# Mutating a nanobody against RfaH

The target is the transcription antitermination protein RfaH from Bacteroidota: MNFIIGWYILYVKSRCEKKVYESLKDISLESFLPQTKTIKQWSDRKKIIVKPLFPSYVFVNVNSSLEFHKALSVNGACTYIRFGKEYARVTEKEINQLKLLIGDKNISDIETHAELPKIGEVKKITYGPLNGLDCEIIKADNHNKIIVRIDSLQQNIMATIPSYILSKTSII

The starting nanobody, numbered sequentially along its chain, is: EVQLQASGGGLVQAGGSLRLSCAASRSISSAIAVGWYRQAPGKQRELVASIFSNGNLDYPDSVKGRFAISRDNAENTVYLQMNSLKPEDTAVYYCNTKYPPFREFWGQGTQVTVSS

Predicted complex (target, then binder):
């Protein structure tokens, strides 16, 4: 039986995402926990809240069936995500798209949507810190938004970017 | 689009038992998690029991050893056996199913009242 290597989705107990992520690193499994920052207003100050982009999901790059089962032994790990009968896998490109999105300090208001109609043509950003990102662009009078589609997760990510990021794109 | 019908609640004396049932309108075999939550007046909804697609279970310490979740995929039904009930277990109990990606469905709830 041939094991398919690649990125899998580990479903974890609520609020255990970071703990599981750190435990996976401790057992030398490559993992990825995409997080976002949200500013909360307190009565006398602002507070930065860091949350998982995909609650209860931790991505694990699995290179063998041993690693696949080893990841489940981590405290807080519950099961692997399946779509239908097959374990869900995420492509390397999709992981890199996510890393570009969440690694850039200039992107704000990141949120996920399970259902978003196609807005326009997909364009590739060709310059700057988001070079290589494939997205749809929503240009409105008072804001610039992008949509990144992660088909393997059946999720769409909407975010706000500075206008100078959009200065160089190409049609895909 | 998944309807959940919870039943089996009622009034019971402390130390007693109840069995809750939750019938689902479609298959639970593809759910990543099925479970029971409860909400007492003035409190936030809290997890009571969860069973994941691989059979792993999750119980908070407050009910561990007293409550048991099970499911019957053929009948699309989730059960919660509650033993050694205490007055602090008084709450509305809700069943819940979770399907990837991030779909979640709730039942209407069933009242459990435990008298001292």
């Amino acid at each position: 039986m041939n094991f398919i290597i690649g990125w899998y989705i580990l479903y974890v107990k609520s609020r255990c995402e970071k703990k599981v992520y750190e435990s996976l690193k401790d057992i030398s499994l490559e993992s990825f926990l995409p997080q976002t920052k949200t500013i909360k207003q307190w009565s006398d100050r602002k507070k930065i809240i860091v949350k998982p982009l995909f609650p209860s999901y931790v991505f694990v790059n699995v290179n063998s069936s041993l690693e696949f089962h080893k990841a489940l032994s981590v405290n807080g790990a519950c099961t692997y995500i399946r779509f239908g009968k097959e374990y869900a896998r995420v492509t390397e490109k999709e992981i890199n798209q996510l890393k570009l999105l969440i690694g850039d300090k200039n992107i704000s208001d990141i949120e996920t949507h399970a259902e978003l109609p196609k807005i326009g043509e997909v364009k590739k950003i060709t310059y700057g810190p988001l070079n290589g990102l494939d997205c749809e662009i929503i240009k409105a009078d008072n804001h610039n938004k992008i949509i990144v589609r992660i088909d393997s997760l059946q999720q769409n990510i909407m975010a706000t970017i500075p206008s100078y990021i959009l200065s160089k794109t190409s049609i895909i | 689009e998944v309807q959940l019908q919870a039943s089996g609640g009622g009034l019971v004396q402390a130390g007693g038992s109840l069995r809750l049932s939750c019938a689902a309108s479609r298959s639970i075999s593809s759910a990543i998690a099925v479970g029971w939550y409860r909400q007492a007046p003035g409190k936030q909804r809290e997890l009571v029991a969860s069973i994941f697609s691989n059979g792993n279970l999750d119980y908070p310490d407050s009910v561990k050893g007293r409550f048991a979740i099970s499911r019957d995929n053929a009948e699309n039904t989730v059960y919660l056996q509650m033993n050694s009930l205490k007055p602090e277990d008084t709450a509305v109990y809700y069943c819940n199913t979770k399907y990837p990606p991030f779909r979640e469905f709730w039942g209407q709830g069933t009242q459990v009242t435990v008298s001292s």

All structures and binding changes here are computed predictions, not laboratory measurements.

## Round 1

Problem: What happens when the nanobody's CDR3 loop takes P to K at position 100?

Solution: Predicted affinity decreases. P100 rests against the target's F83, while the lysine variant has no reliable pose. A compact, nonpolar ring probably suits this aromatic neighbor better than a flexible, charged chain.

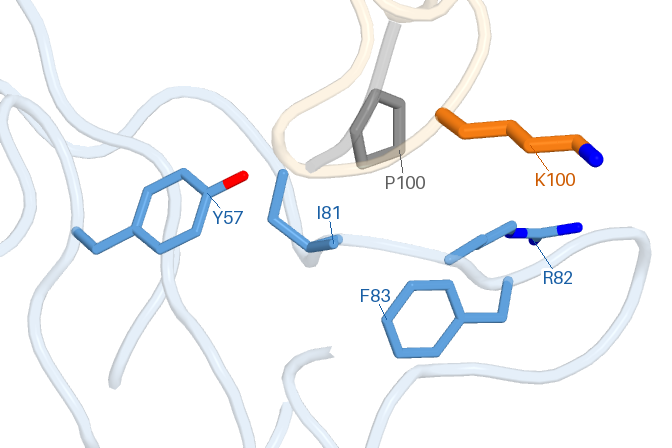
P to K at position 100 beside target Y57, I81, R82 and F83, with the old side chain gray, the new one orange and target residues blue. Here and below, any dashes link polar atoms that lie close in one sampled model; the text counts only contacts that most of the models share.

## Round 2

Problem: How does the binder fare with N to Y at position 54, in CDR2?

Solution: It ranks lower. N54 hydrogen-bonds to the backbone of target C78 and lies against T79. With tyrosine, the binder cannot be placed confidently, perhaps because the ring is too bulky here.

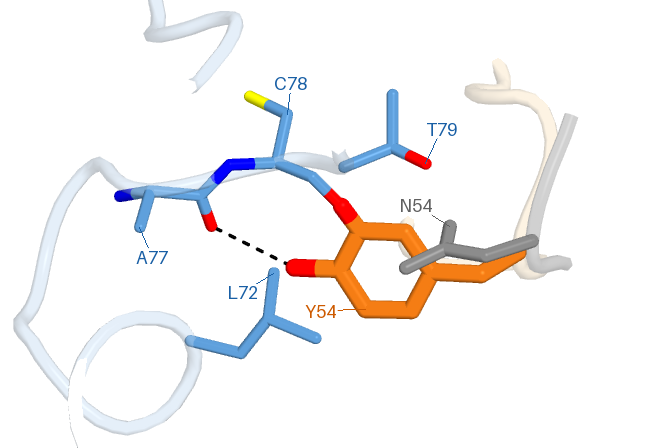
N to Y at position 54, with target L72, A77, C78 and T79.

## Round 3

Problem: What follows from N to V at position 56, also in CDR2?

Solution: Computed binding goes down. N56 makes another hydrogen bond to the target's C78 backbone, which valine's hydrocarbon side chain cannot offer. That may matter, though the variant's placement is too uncertain to tell.

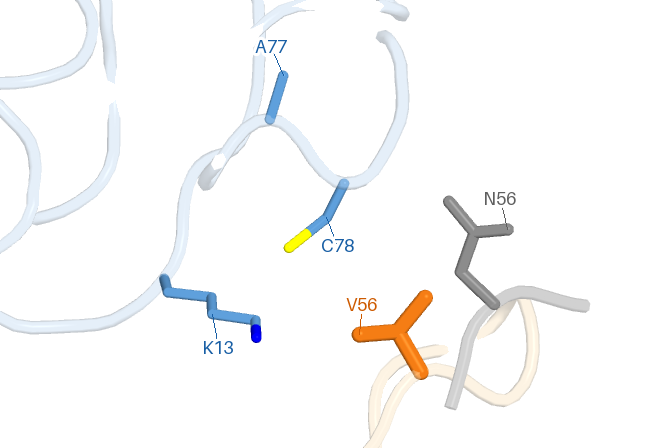
N to V at position 56, with target K13, A77 and C78.

## Round 4

Problem: What does P to G at position 101 do in CDR3?

Solution: Predicted affinity rises sharply, and this variant becomes the parent sequence. P101 sits against target F83 and Q154, whereas G101 only grazes Y57 and Q155. Meanwhile, contact with target T79 passes from binder I32 to F52. Glycine adds no side chain, so the gain plausibly comes from a freer backbone that lets the loop settle.

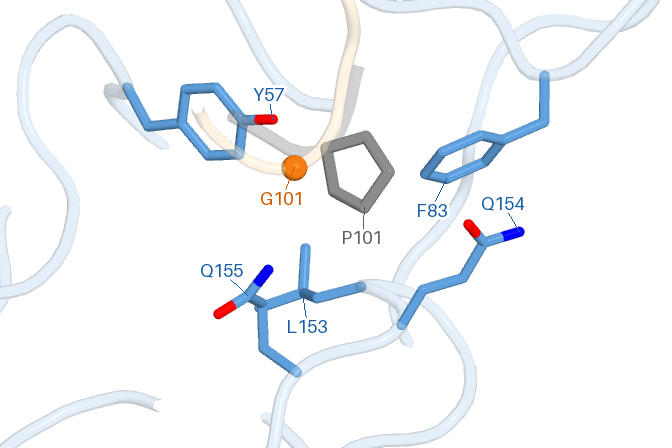
P to G at position 101, with target Y57, F83, L153, Q154 and Q155.

## Round 5

Problem: How does the new parent sequence respond to N to Y at position 56?

Solution: Predicted affinity falls steeply. The parent's N56 bonds to the backbone of target C78, but Y56 yields no dependable pose. Tyrosine can form hydrogen bonds, yet its hydroxyl probably lies too far out to replace the amide.

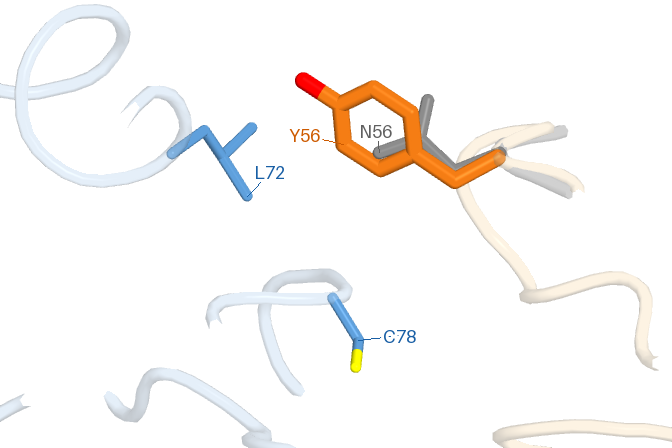
N to Y at position 56, the variant laid onto the earlier pose, with target L72 and C78.

## Round 6

Problem: What is the effect of F to N at position 102, in CDR3?

Solution: The mutation is predicted to destabilize the complex greatly. F102 nestles among target F54, P55, Y57 and Q155, a largely nonpolar patch. Small, polar asparagine seems a poor partner for those rings, and its variant has no trustworthy placement.

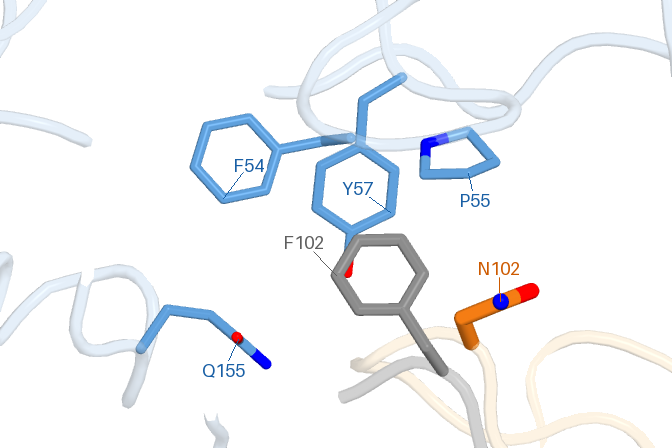
F to N at position 102, with target F54, P55, Y57 and Q155.

## Round 7

Problem: Where does F to Y at position 52, in CDR2, leave the binder?

Solution: It ranks higher and becomes the parent sequence. Both rings touch target Y11, C78 and T79. Tyrosine keeps the aromatic surface and adds a hydroxyl, but the unchanged contacts do not explain the gain.

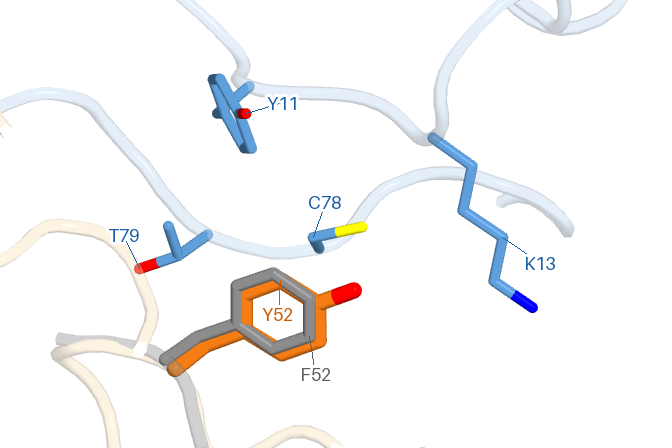
F to Y at position 52, with target Y11, K13, C78 and T79.

## Round 8

Problem: What comes of N to S at position 54?

Solution: Computed binding goes down. Like asparagine, serine bonds to the target's C78 backbone and touches T79. It also adds a backbone hydrogen bond with T79, and binder P100 picks up target I81. These extra contacts leave the decline unexplained.

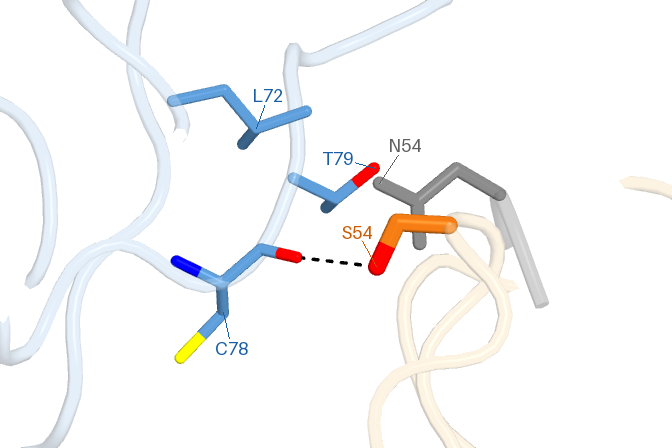
N to S at position 54, with target L72, C78 and T79.

## Round 9

Problem: What happens with Y to I at position 52?

Solution: Predicted affinity decreases markedly. I52 keeps target Y11 and C78 but trades T79 for K13. Binder S53 loses its hydrogen bond to T79, N54 shifts its packing from T79 to C78, and N56 gives up its C78 bond to lean on K13. G101 gains a backbone bond to target Q155. The rearrangement suggests that a flat ring positions CDR2 better than a branched chain does.

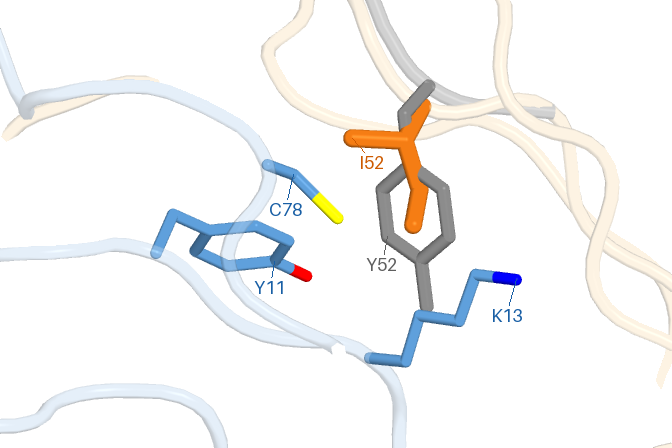
Y to I at position 52, the old binder laid onto the new pose, with target Y11, K13 and C78.

## Round 10

Problem: How do Y to F at position 52, K to L at position 98 and F to N at position 102 act together?

Solution: The variant ranks far lower, with no credible pose. In the parent sequence, Y52 contacts target Y11, C78 and T79, K98 in CDR3 just brushes Y11, and F102 occupies the patch around F54. The pairing of F52 and N102 already fares badly in round 6, so little can be learned about L98.

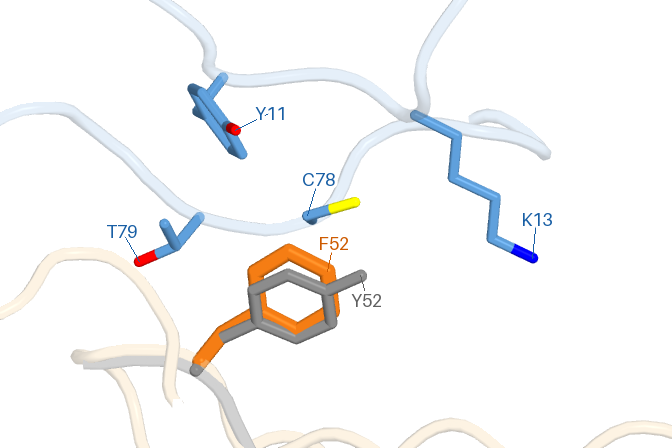
Y to F at position 52, the variant laid onto the earlier pose, with target Y11, K13, C78 and T79.

## Round 11

Problem: How does the binder take N to R at position 54?

Solution: Computed binding goes down a long way. Arginine retains asparagine's bond to the target's C78 backbone and its contact with T79, and also reaches L72. Placing a charge near leucine may be costly, but the contacts give no clear reason.

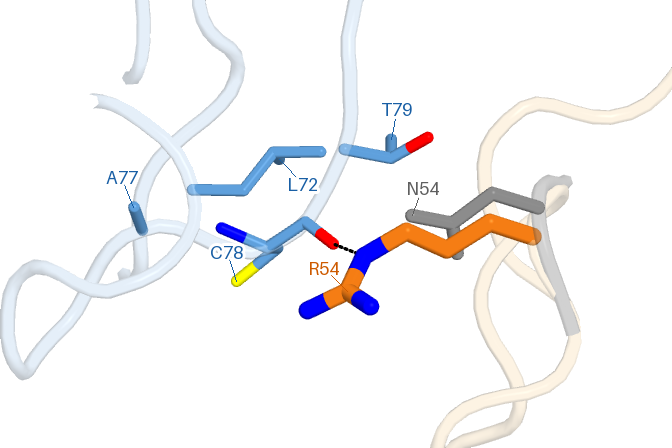
N to R at position 54, with target L72, A77, C78 and T79.

## Round 12

Problem: What does F to N at position 102 do alone, now that the parent sequence carries Y52?

Solution: Predicted affinity falls. This time there is a pose to inspect: N102 touches only target P55, abandoning phenylalanine's contacts with F54, Y57 and Q155. Binder G101 gains a backbone hydrogen bond to Y57, which apparently cannot offset the lost packing.

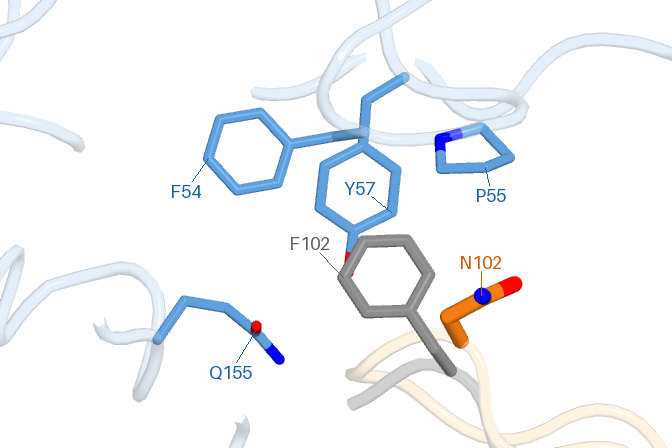
F to N at position 102, with target F54, P55, Y57 and Q155.

## Round 13

Problem: What is the result of N to S at position 56?

Solution: The mutation is predicted to destabilize the complex strongly, and the pose is unresolved. Serine is polar but may be too short to copy N56's bond to the target's C78 backbone. Together with valine and tyrosine, it suggests that both reach and polarity matter.

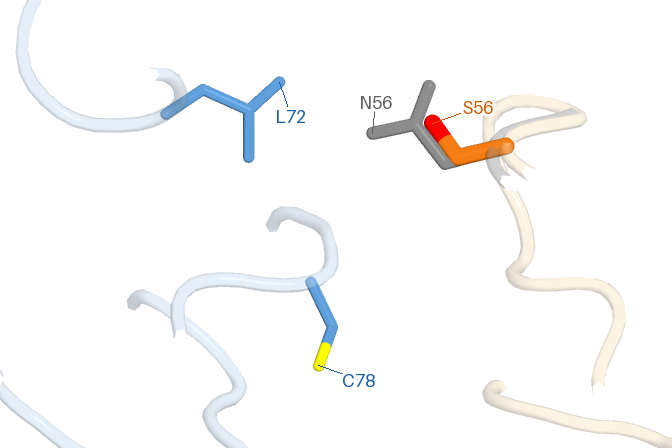
N to S at position 56, the variant laid onto the earlier pose, with target L72 and C78.

## Round 14

Problem: What follows from combining I to L at position 32, in CDR1, with Y to T at position 52 and S to T at position 53, in CDR2?

Solution: Predicted affinity decreases sharply, and no reliable pose emerges. In the parent sequence, I32 meets target Y11 and I81, Y52 covers Y11, C78 and T79, and S53 hydrogen-bonds to T79. Losing the ring at 52 is a plausible cause, given round 9, but the mutations cannot be separated.

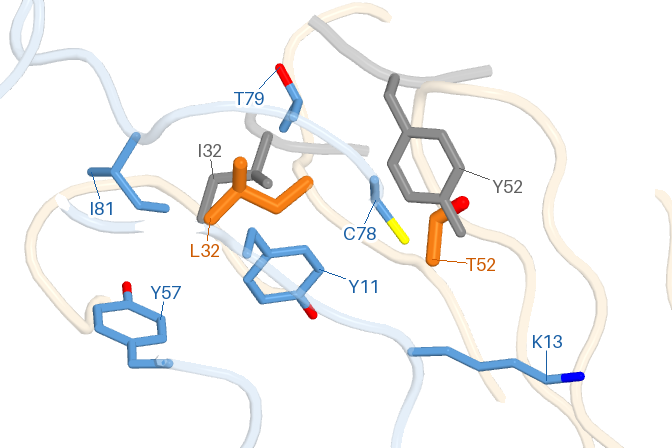
I to L at position 32 and Y to T at position 52, with target Y11, K13, Y57, C78, T79 and I81.

## Round 15

Problem: What follows from combining I to L at position 32, S to I at position 53 and F to L at position 102?

Solution: Predicted affinity increases, and all three mutations are kept. L32 preserves the contacts with target Y11 and I81, and L102 those with F54, P55, Y57 and Q155. I53 packs against T79 where serine makes a hydrogen bond. Binder Y52 leaves T79, meets K13 and bonds to the S14 backbone. N54 loses its C78 bond and T79 contact, resting against C78 instead. Nonpolar packing may contribute, but no single mutation can be credited.

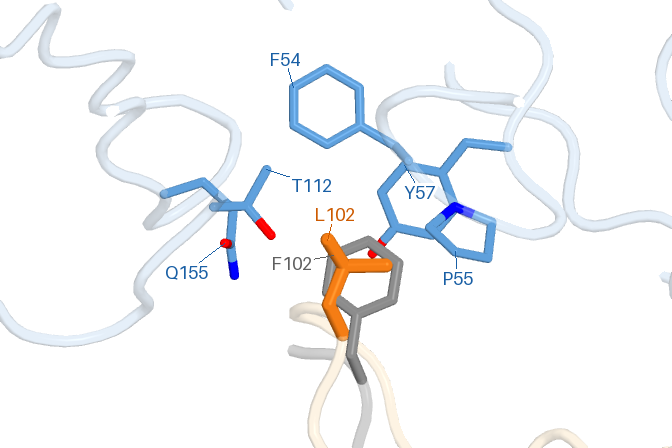
F to L at position 102, with target F54, P55, Y57, T112 and Q155.

## What the target wants

The best design comes from round 15 and carries L32, Y52, I53, G101 and L102. It has a confidently predicted interface and ranks far higher than the start.

Its sequence is: EVQLQASGGGLVQAGGSLRLSCAASRSISSALAVGWYRQAPGKQRELVASIYINGNLDYPDSVKGRFAISRDNAENTVYLQMNSLKPEDTAVYYCNTKYPGLREFWGQGTQVTVSS

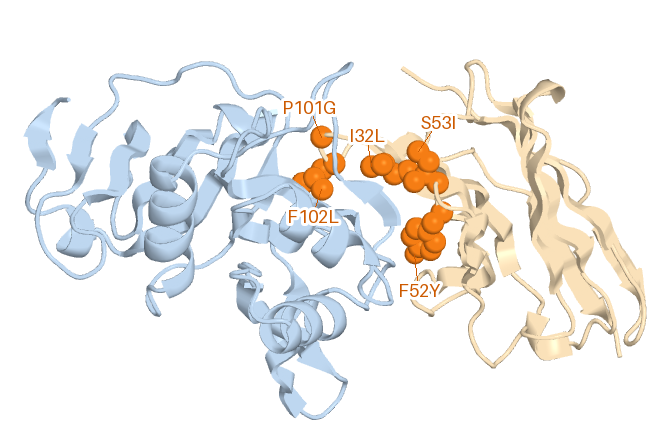
The final complex, with the target pale blue, the binder pale orange and side chains that differ from the start as orange spheres.

In CDR3, the predictions favor proline at 100 against target F83, and glycine at 101, whose backbone bonds to Y57 and Q155. Position 102 suits a sizeable hydrophobic side chain, leucine or phenylalanine, against target F54, P55 and Y57.

In CDR2, they favor an aromatic ring at 52, preferably tyrosine, over target Y11 and C78. Asparagine outranks every alternative tried at 54 and 56, although the final pose does not feature their earlier bonds to C78. Binder D58, never mutated, touches target K13 and forms a salt bridge with R15. L32 against target Y11 and I81, and I53 against T79, are supported only in combination with L102.

The predictions argue against lysine at 100, isoleucine at 52, asparagine at 102, and replacing the asparagines at 54 and 56 with the side chains tried here.